# Side-chain swaps in an antibody Fv against a Ferrimonas marina regulatory protein

## The starting design

The binder is an antibody Fv that sits across a helix, a strand and neighbouring loops in the C-terminal part of a Ferrimonas marina transcriptional regulatory protein. All structures and binding effects here come from computation, and none is an experimental finding.

Target: MCNCDLKTRCAVAEFVASSDALVVSHNGKIYFPEKKQYLHVAHVRAMCLFASRVGQVVPVDVLKQYVWGNKEVSDPTVRGLIATLRLIARGSGRNLYTERGKGYLLVEAE

Starting design: VH: DVQLQESGPSLVKPSQTLSLTCSVTGDSISSRFWSWIRKFPGNRLEYMGYVTYSDNAYYNPSLKSRISITRDTSKNQYYLDLNSVTTEDTATYYCANRLLEYWGQGTLVTVSA VL: DIVLTQSPATLSVTPGNSVSLSCRASQSVGIVLHWYQQKSHESPRLLIKFASTRISGIPSRFSGSGSGTDFTLSINSVETEDFGMYFCQQNLQIPWTFGGGTKLEIK

Predicted starting complex, target first:
Amino acid sequence: MCNCDLKTRCAVAEFVASSDALVVSHNGKIYFPEKKQYLHVAHVRAMCLFASRVGQVVPVDVLKQYVWGNKEVSDPTVRGLIATLRLIARGSGRNLYTERGKGYLLVEAE
Amino acid sequence: DVQLQESGPSLVKPSQTLSLTCSVTGDSISSRFWSWIRKFPGNRLEYMGYVTYSDNAYYNPSLKSRISITRDTSKNQYYLDLNSVTTEDTATYYCANRLLEYWGQGTLVTVSA
Amino acid sequence: DIVLTQSPATLSVTPGNSVSLSCRASQSVGIVLHWYQQKSHESPRLLIKFASTRISGIPSRFSGSGSGTDFTLSINSVETEDFGMYFCQQNLQIPWTFGGGTKLEIK
């Protein structure tokens, strides 16, 4: 799990700093203006995972374990997280794709 | 070919509001965050704030209640209003995208009686 | 606020020699530090993003290094077109801040 406090070499820090979708407040909280909400730890964990695996397919089971651990989560919950991350990725010049039957893939935009 | 151009008065009296416009061409302002930066005499740069593609803006705490950054997507323009100016607000004002990759040419605003 | 301290304030150099410009942060900014050049009567130009990534079109004689609190911009074999002001900038944490600048001038 990413323990990013934004003061170390954390892939999330670069991703957030380059995004036209997010605001980092003085105390390190990450705000998503389009949805008028602060990001939850689930979003931060998912961003950490995808940022560390750009160009690699992240299987759904790996994503679930990394973000929620052993808790059961519904498919709509996962899809909601991915929808939010897709918008955030576009703001940083990246695309988050669904790979049917395999998982999700974050890549640099062409 | 994103291009930014500042416009507005070059002279403002103390206690008045400094109002500037940034006109953007080559991109829609609704797709990015947009910034104002100023450079004081003596080459000190200050990041003033930015506006999002929603109603939200971020402001440097040093400017706190004096600053407002707004936008008009129908004109593809965004604006700076700085209230209650003093001679210490004399600077060259730049508009830029949030990530400071594209800059306007800058406009000198002098605050003088 | 994260204070960025640039040194030296002025650096005089004969064209063809190499120089290093320092930027030090009052607290860690990771690698979220960028370098700008500003020549007289021009707008700032982004040279290096994220400490070490050269922007497309910037000559290879420019390079950046560092992380955390200590950063360096290096110019190998300075050319006459390189004279001007150089600023570092962090956008890890608001308020986003610039360094005080280093003036690179002909010796």

Binder residues carry H: or L: for the heavy or light chain, and unprefixed residues are the target's. Numbering runs sequentially along each chain and follows no antibody scheme.

On the heavy side, H:Phe33 rests against Asp20 and Ala21, H:Tyr53 hydrogen-bonds to Glu34, and H:Arg98 binds the backbone of Ser19 and Leu22. On the light side, CDR-L1 meets the loop around Lys7, L:Phe50 covers helix residues Glu14, Ala17 and Ser18, and CDR-L3 runs along Val24 to His26. Each trial modifies the running best, initially this design.

## Trial 1: H:Y53P

Once H:Y53P is introduced, the predicted interaction strengthens, and the variant becomes the running best. Proline in CDR-H2 gives up tyrosine's hydrogen bond and packing with Glu34 and makes no lasting contact itself. Elsewhere, H:Arg98 gains a bond to the Val16 backbone, and L:Val32 reaches Ala13. Proline may help indirectly by restraining the loop.

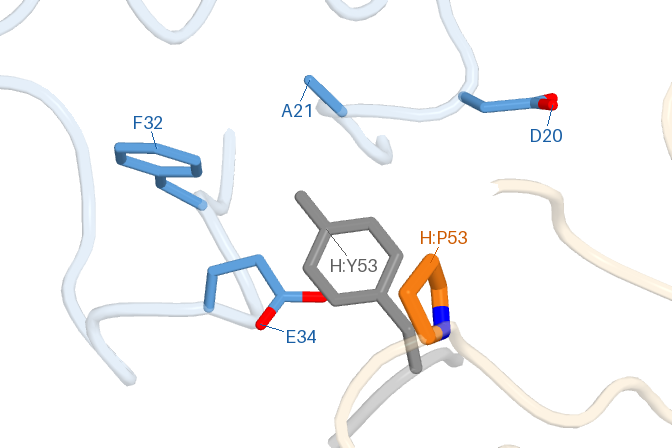
H:Y53P near Asp20 and Glu34, with the old side chain gray, the new one orange and target residues blue. Only one of the repeated predictions is pictured each time, with dashes for its possible hydrogen bonds; the description keeps to bonds found in a majority of the models.

## Trial 2: L:Q93D

L:Q93D: a far worse binder by prediction. The CDR-L3 glutamine lies against Val24 and His26 and hydrogen-bonds to the His26 backbone. With aspartate, the complex cannot be placed reliably. A shorter, charged side chain probably cannot reproduce that fit.

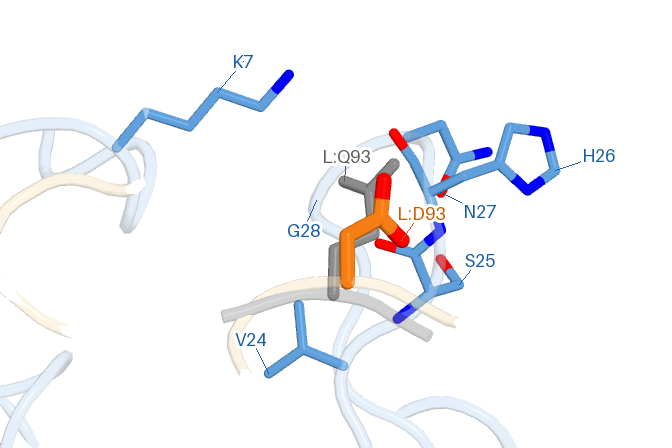
L:Q93D beside Val24, Ser25 and His26.

## Trial 3: L:F50H

L:F50H is predicted to render the binder much less potent at binding the target than the running best. Phenylalanine in CDR-L2 covers Glu14 and Ala17, while the histidine variant has no dependable binding geometry. This helix face may need a broad, nonpolar ring.

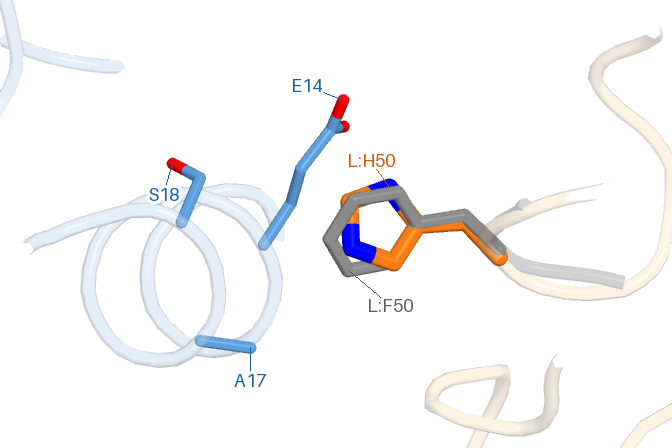
L:F50H near Glu14, Ala17 and Ser18, with the variant laid onto the earlier design's pose.

## Trial 4: L:L92F

The next change is L:L92F, and the computed outcome is a steep decline in binding. Leucine in CDR-L3 fits against Leu6 and Lys7. Phenylalanine leaves the docking uncertain, perhaps because its rigid ring is too bulky here.

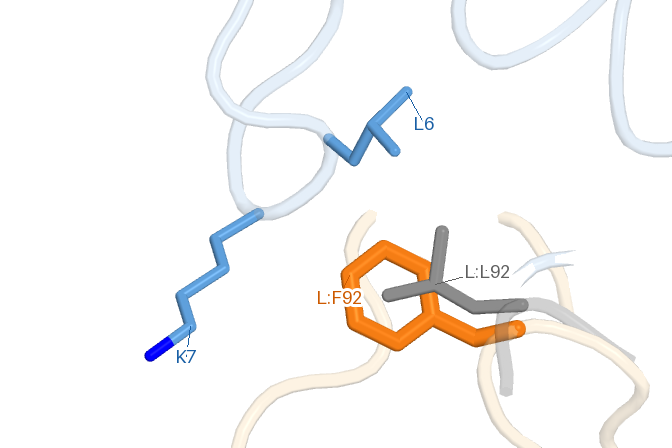
L:L92F beside Leu6 and Lys7.

## Trial 5: H:D55G/H:L99T

The H:D55G/H:L99T variant is predicted to be the stronger binder and becomes the running best. In CDR-H3, threonine settles against Ser18, which leucine only grazes. Neither residue at H:55 holds a target contact, but nearby H:Thr52 gains a hydrogen bond to Glu34. Glycine might ease the CDR-H2 turn or relieve repulsion from Glu34, though neither swap can be credited alone.

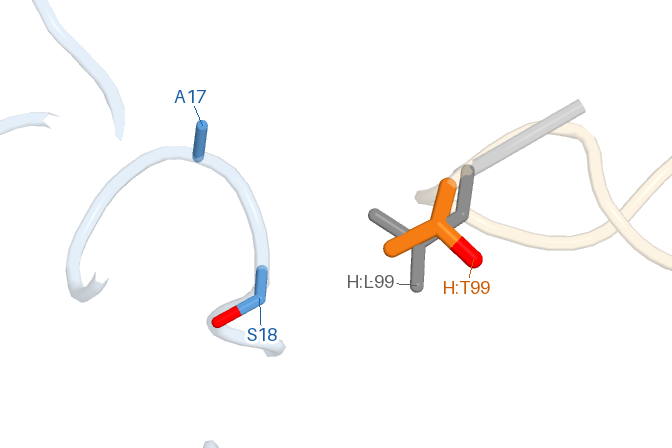
H:L99T beside Ala17 and Ser18.

## Trial 6: L:G30R

L:G30R is expected to weaken binding and is set aside. Glycine in CDR-L1 just brushes Lys7 and Thr8, and arginine makes only glancing contact with Leu6, Cys10 and Ala13. Backbone bonds from L:Ser28 to Lys7 and from H:Phe33 to Asp20 disappear. A positive charge may be unwelcome near Lys7 and Arg9.

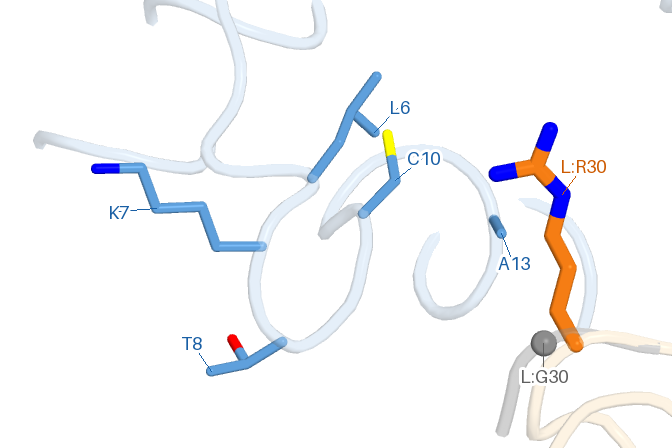
L:G30R near Lys7, Cys10 and Ala13.

## Trial 7: H:F33Y

With H:F33Y in place, the modelled interaction weakens sharply. The CDR-H1 ring still meets Asp20, Ala21 and Pro33, and tyrosine bonds to the Ala21 backbone. However, the residue's own backbone bond to Asp20 goes, as does packing by H:Arg32, H:Arg98 and H:Thr99. Accommodating the hydroxyl may shift the heavy chain at a cost exceeding the new bond's worth.

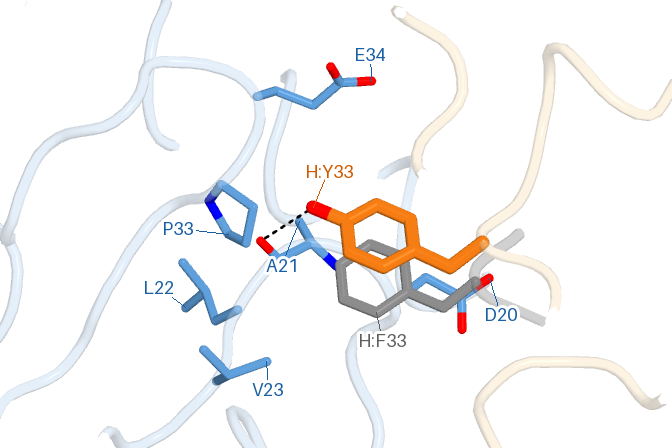
H:F33Y among Asp20, Ala21 and Pro33.

## Trial 8: H:S54N

H:S54N: essentially no predicted change in binding, so serine stays. Serine in CDR-H2 bonds to Glu34 through both backbone and side chain. Asparagine keeps the backbone bond and replaces the other with packing, apparently an even trade.

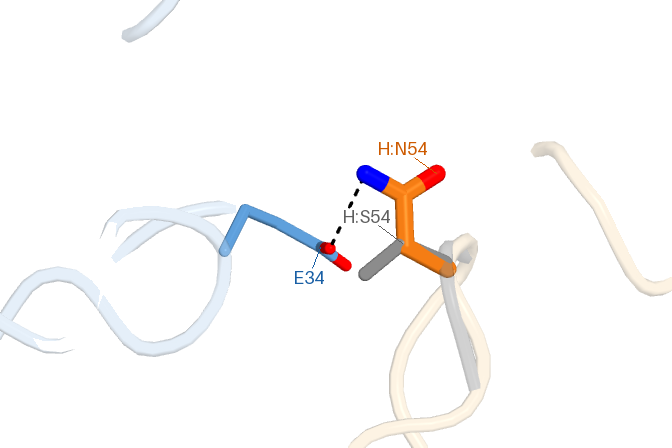
H:S54N beside Glu34.

## Trial 9: H:P53T

H:P53T is predicted to make the binder far less potent than the running best. Proline hardly reaches Glu34, yet threonine leaves no trustworthy pose. Direct contacts do not explain this, although it fits a role for proline in shaping the loop.

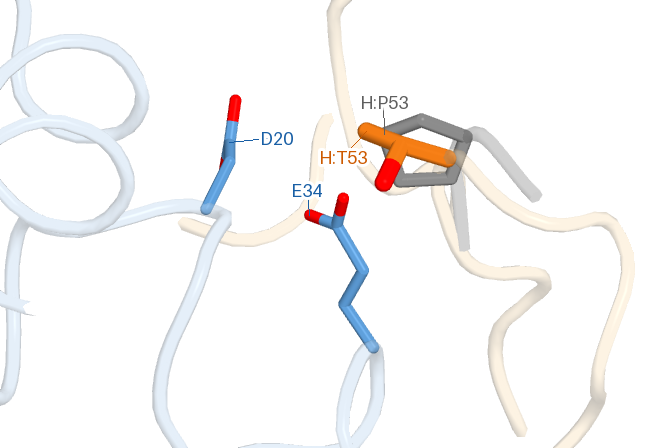
H:P53T near Asp20 and Glu34.

## Trial 10: L:Q93V

The binder next receives L:Q93V, and predicted binding declines greatly. Valine retains contact with Val24 but loses glutamine's packing against His26 and its hydrogen bonds to Lys7 and the His26 backbone. Several CDR-L1 contacts also lapse. Nonpolar contact alone seems insufficient here.

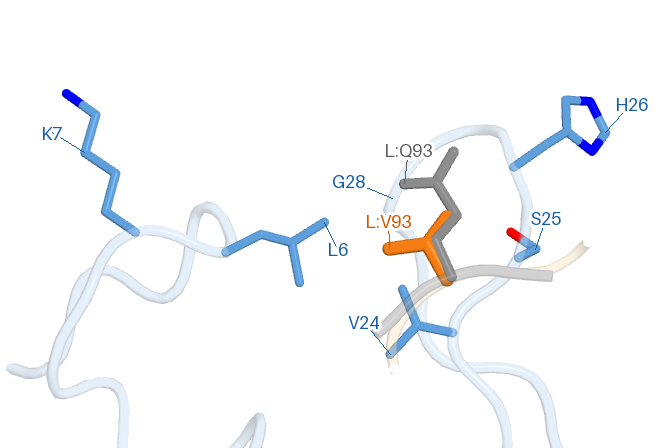
L:Q93V near Lys7, Val24 and His26.

## Trial 11: H:T99R/L:F50D

The H:T99R/L:F50D variant is much the weaker binder in the model. Arginine exchanges threonine's packing against Ser18 for a bond to its backbone and a salt bridge with Asp20. Aspartate abandons Glu14 and Ala17, and H:Arg32 and H:Phe33 each lose a contact with Asp20. Losing the ring is a plausible cause, given L:F50H, but the two swaps are not separated.

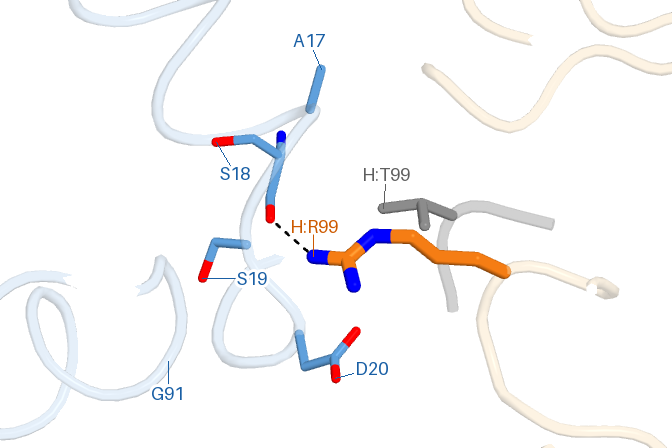
H:T99R near Ser18 and Asp20.

## Trial 12: L:Q93K

L:Q93K is expected to weaken binding severely. In place of glutamine's contacts with Lys7, Val24 and His26, lysine yields no credible arrangement of the complex. Together with aspartate and valine, this suggests that the site needs both reach and a neutral amide.

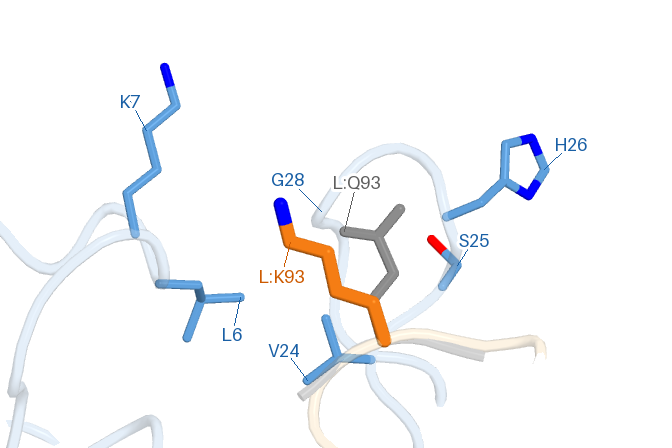
L:Q93K near Lys7, Val24 and His26.

## Trial 13: L:G30F

Once L:G30F is introduced, the computed interaction strengthens, giving a new running best. Where glycine only skims the target, phenylalanine lies across Lys7, Thr8, Arg9, Cys10 and Ala13. L:Ser28 loses its bond to the Lys7 backbone, while H:Asn56 gains one to Glu34. The uncharged ring appears to fill a space that arginine uses poorly.

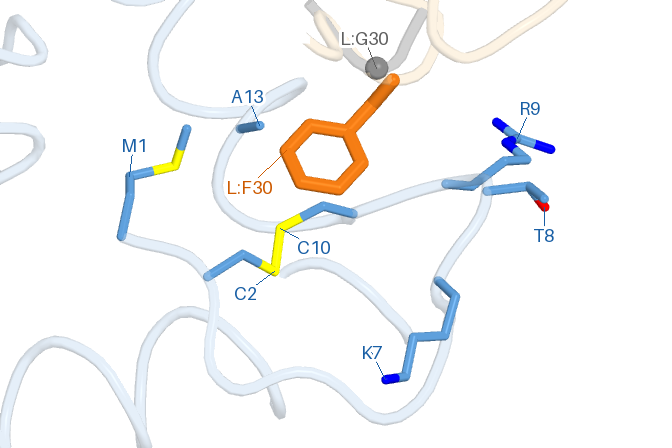
L:G30F against Lys7 through Cys10 and Ala13.

## Trial 14: H:T52N

H:T52N: a worse predicted binder, which is not kept. Threonine in CDR-H2 hydrogen-bonds to Glu34, whereas asparagine merely brushes Pro33. H:Ser54 also loses its bonds to Glu34, suggesting that these neighbours hold the glutamate cooperatively.

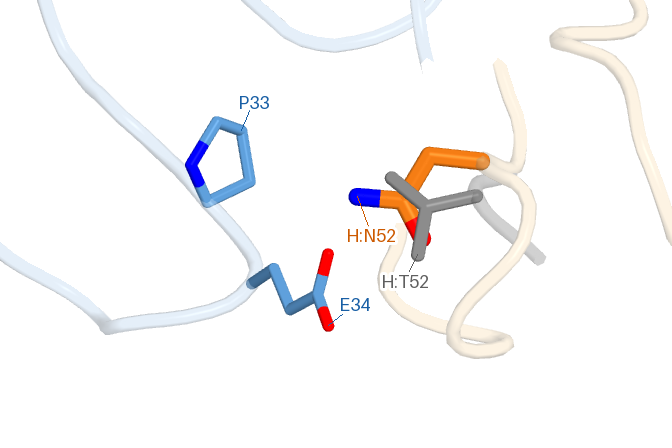
H:T52N beside Pro33 and Glu34.

## Trial 15: H:R98K/L:F50A

H:R98K/L:F50A is predicted to leave the binder far less potent than the running best. Arginine in CDR-H3 bonds to the backbone of Val16, Ala17 and Ser19, while lysine shifts to Ser19, Asp20 and Leu22. Alanine loses the ring's contacts with Glu14 and Ala17, and L:Asn91 releases the Ala17 backbone. Either swap could loosen the hold on the helix.

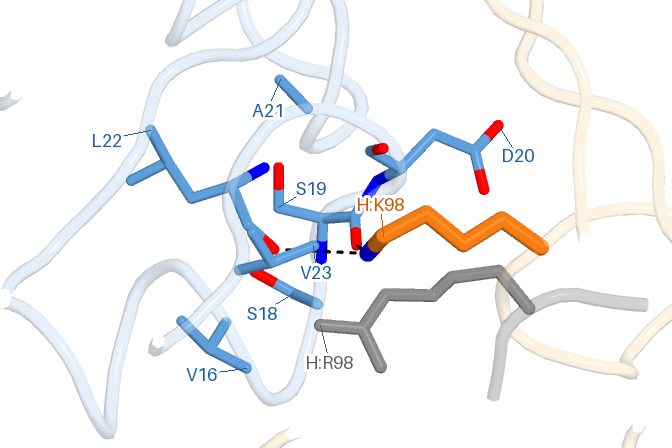
H:R98K near Val16, Ser19, Asp20 and Leu22.

## Trial 16: L:V32F

Another change is made, L:V32F, and the modelled outcome is a large decline. Valine in CDR-L1 sits against Ala13, but with phenylalanine no reliable pose emerges. The helix probably lies too close to admit a ring.

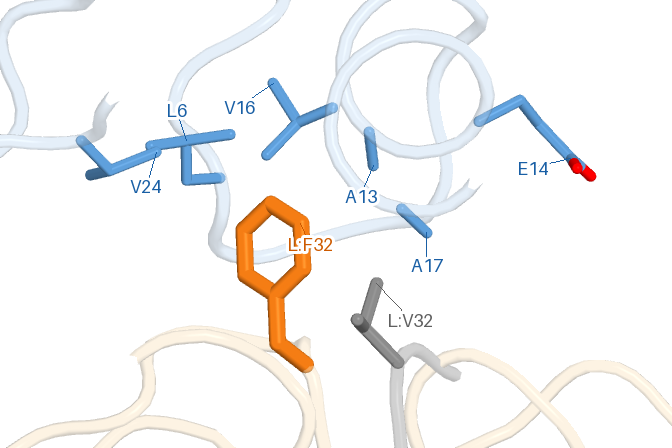
L:V32F near Ala13, Val16 and Ala17.

## Trial 17: H:S54L/L:Q93G

The H:S54L/L:Q93G variant is predicted to be by far the weaker binder. Its placement is unresolved. Leucine lacks the hydroxyl that bonds to Glu34, and glycine removes the side chain lying along Val24 to His26. Earlier swaps at L:93 make glycine a likely contributor, but leucine's share is unknown.

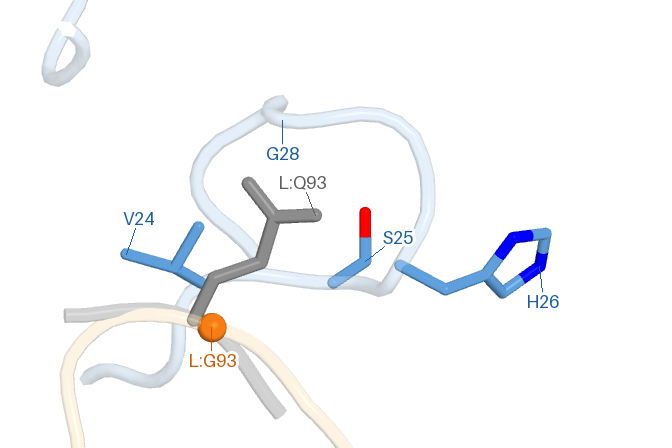
L:Q93G beside Val24, Ser25 and His26.

## The final design

The best design carries H:Y53P/H:D55G/H:L99T/L:G30F. It is predicted to bind far better than the start, with moderate confidence in the modelled interface.

Final design: VH: DVQLQESGPSLVKPSQTLSLTCSVTGDSISSRFWSWIRKFPGNRLEYMGYVTPSGNAYYNPSLKSRISITRDTSKNQYYLDLNSVTTEDTATYYCANRTLEYWGQGTLVTVSA VL: DIVLTQSPATLSVTPGNSVSLSCRASQSVFIVLHWYQQKSHESPRLLIKFASTRISGIPSRFSGSGSGTDFTLSINSVETEDFGMYFCQQNLQIPWTFGGGTKLEIK

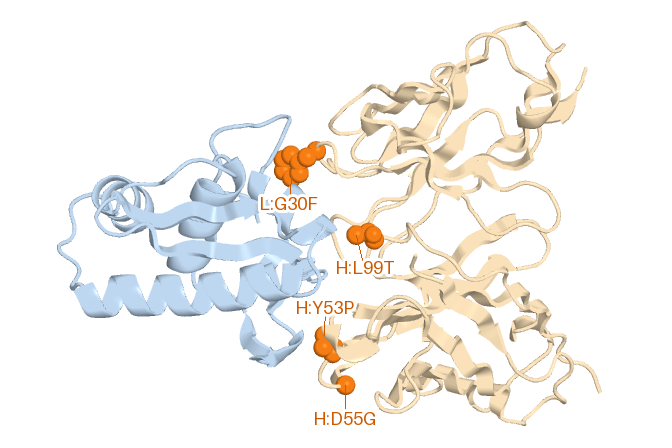
The final complex, with the target pale blue, the binder pale orange and side chains that differ from the start as orange spheres.

## What this target wants

The predictions favor nonpolar cover over the helix and the loop before it: phenylalanine at L:30 across Lys7 to Ala13, and at L:50 over Glu14 and Ala17. Beside Ala13, they favor the smaller aliphatic L:Val32 and L:Leu92. Along the strand and His26, they favor glutamine at L:93, while L:Ile94 pairs with the Val24 backbone.

On the heavy side, the preferred arrangement has H:Arg98 bonding to backbone at the helix end and H:Phe33 against Asp20, with H:Arg32 adding a salt bridge. Glu34 is held by small polar residues: H:Thr52, H:Asn56 and serine or asparagine at H:54. Proline is favored at H:53, and H:Gly55 and H:Thr99 are supported only as a pair.

The predictions argue against rings at L:32 or L:92, arginine at L:30, tyrosine at H:33, asparagine at H:52 and threonine at H:53. They also discourage giving up L:Phe50 or L:Gln93. A new hydrogen bond or salt bridge is no assurance of better predicted binding when established contacts are lost with it.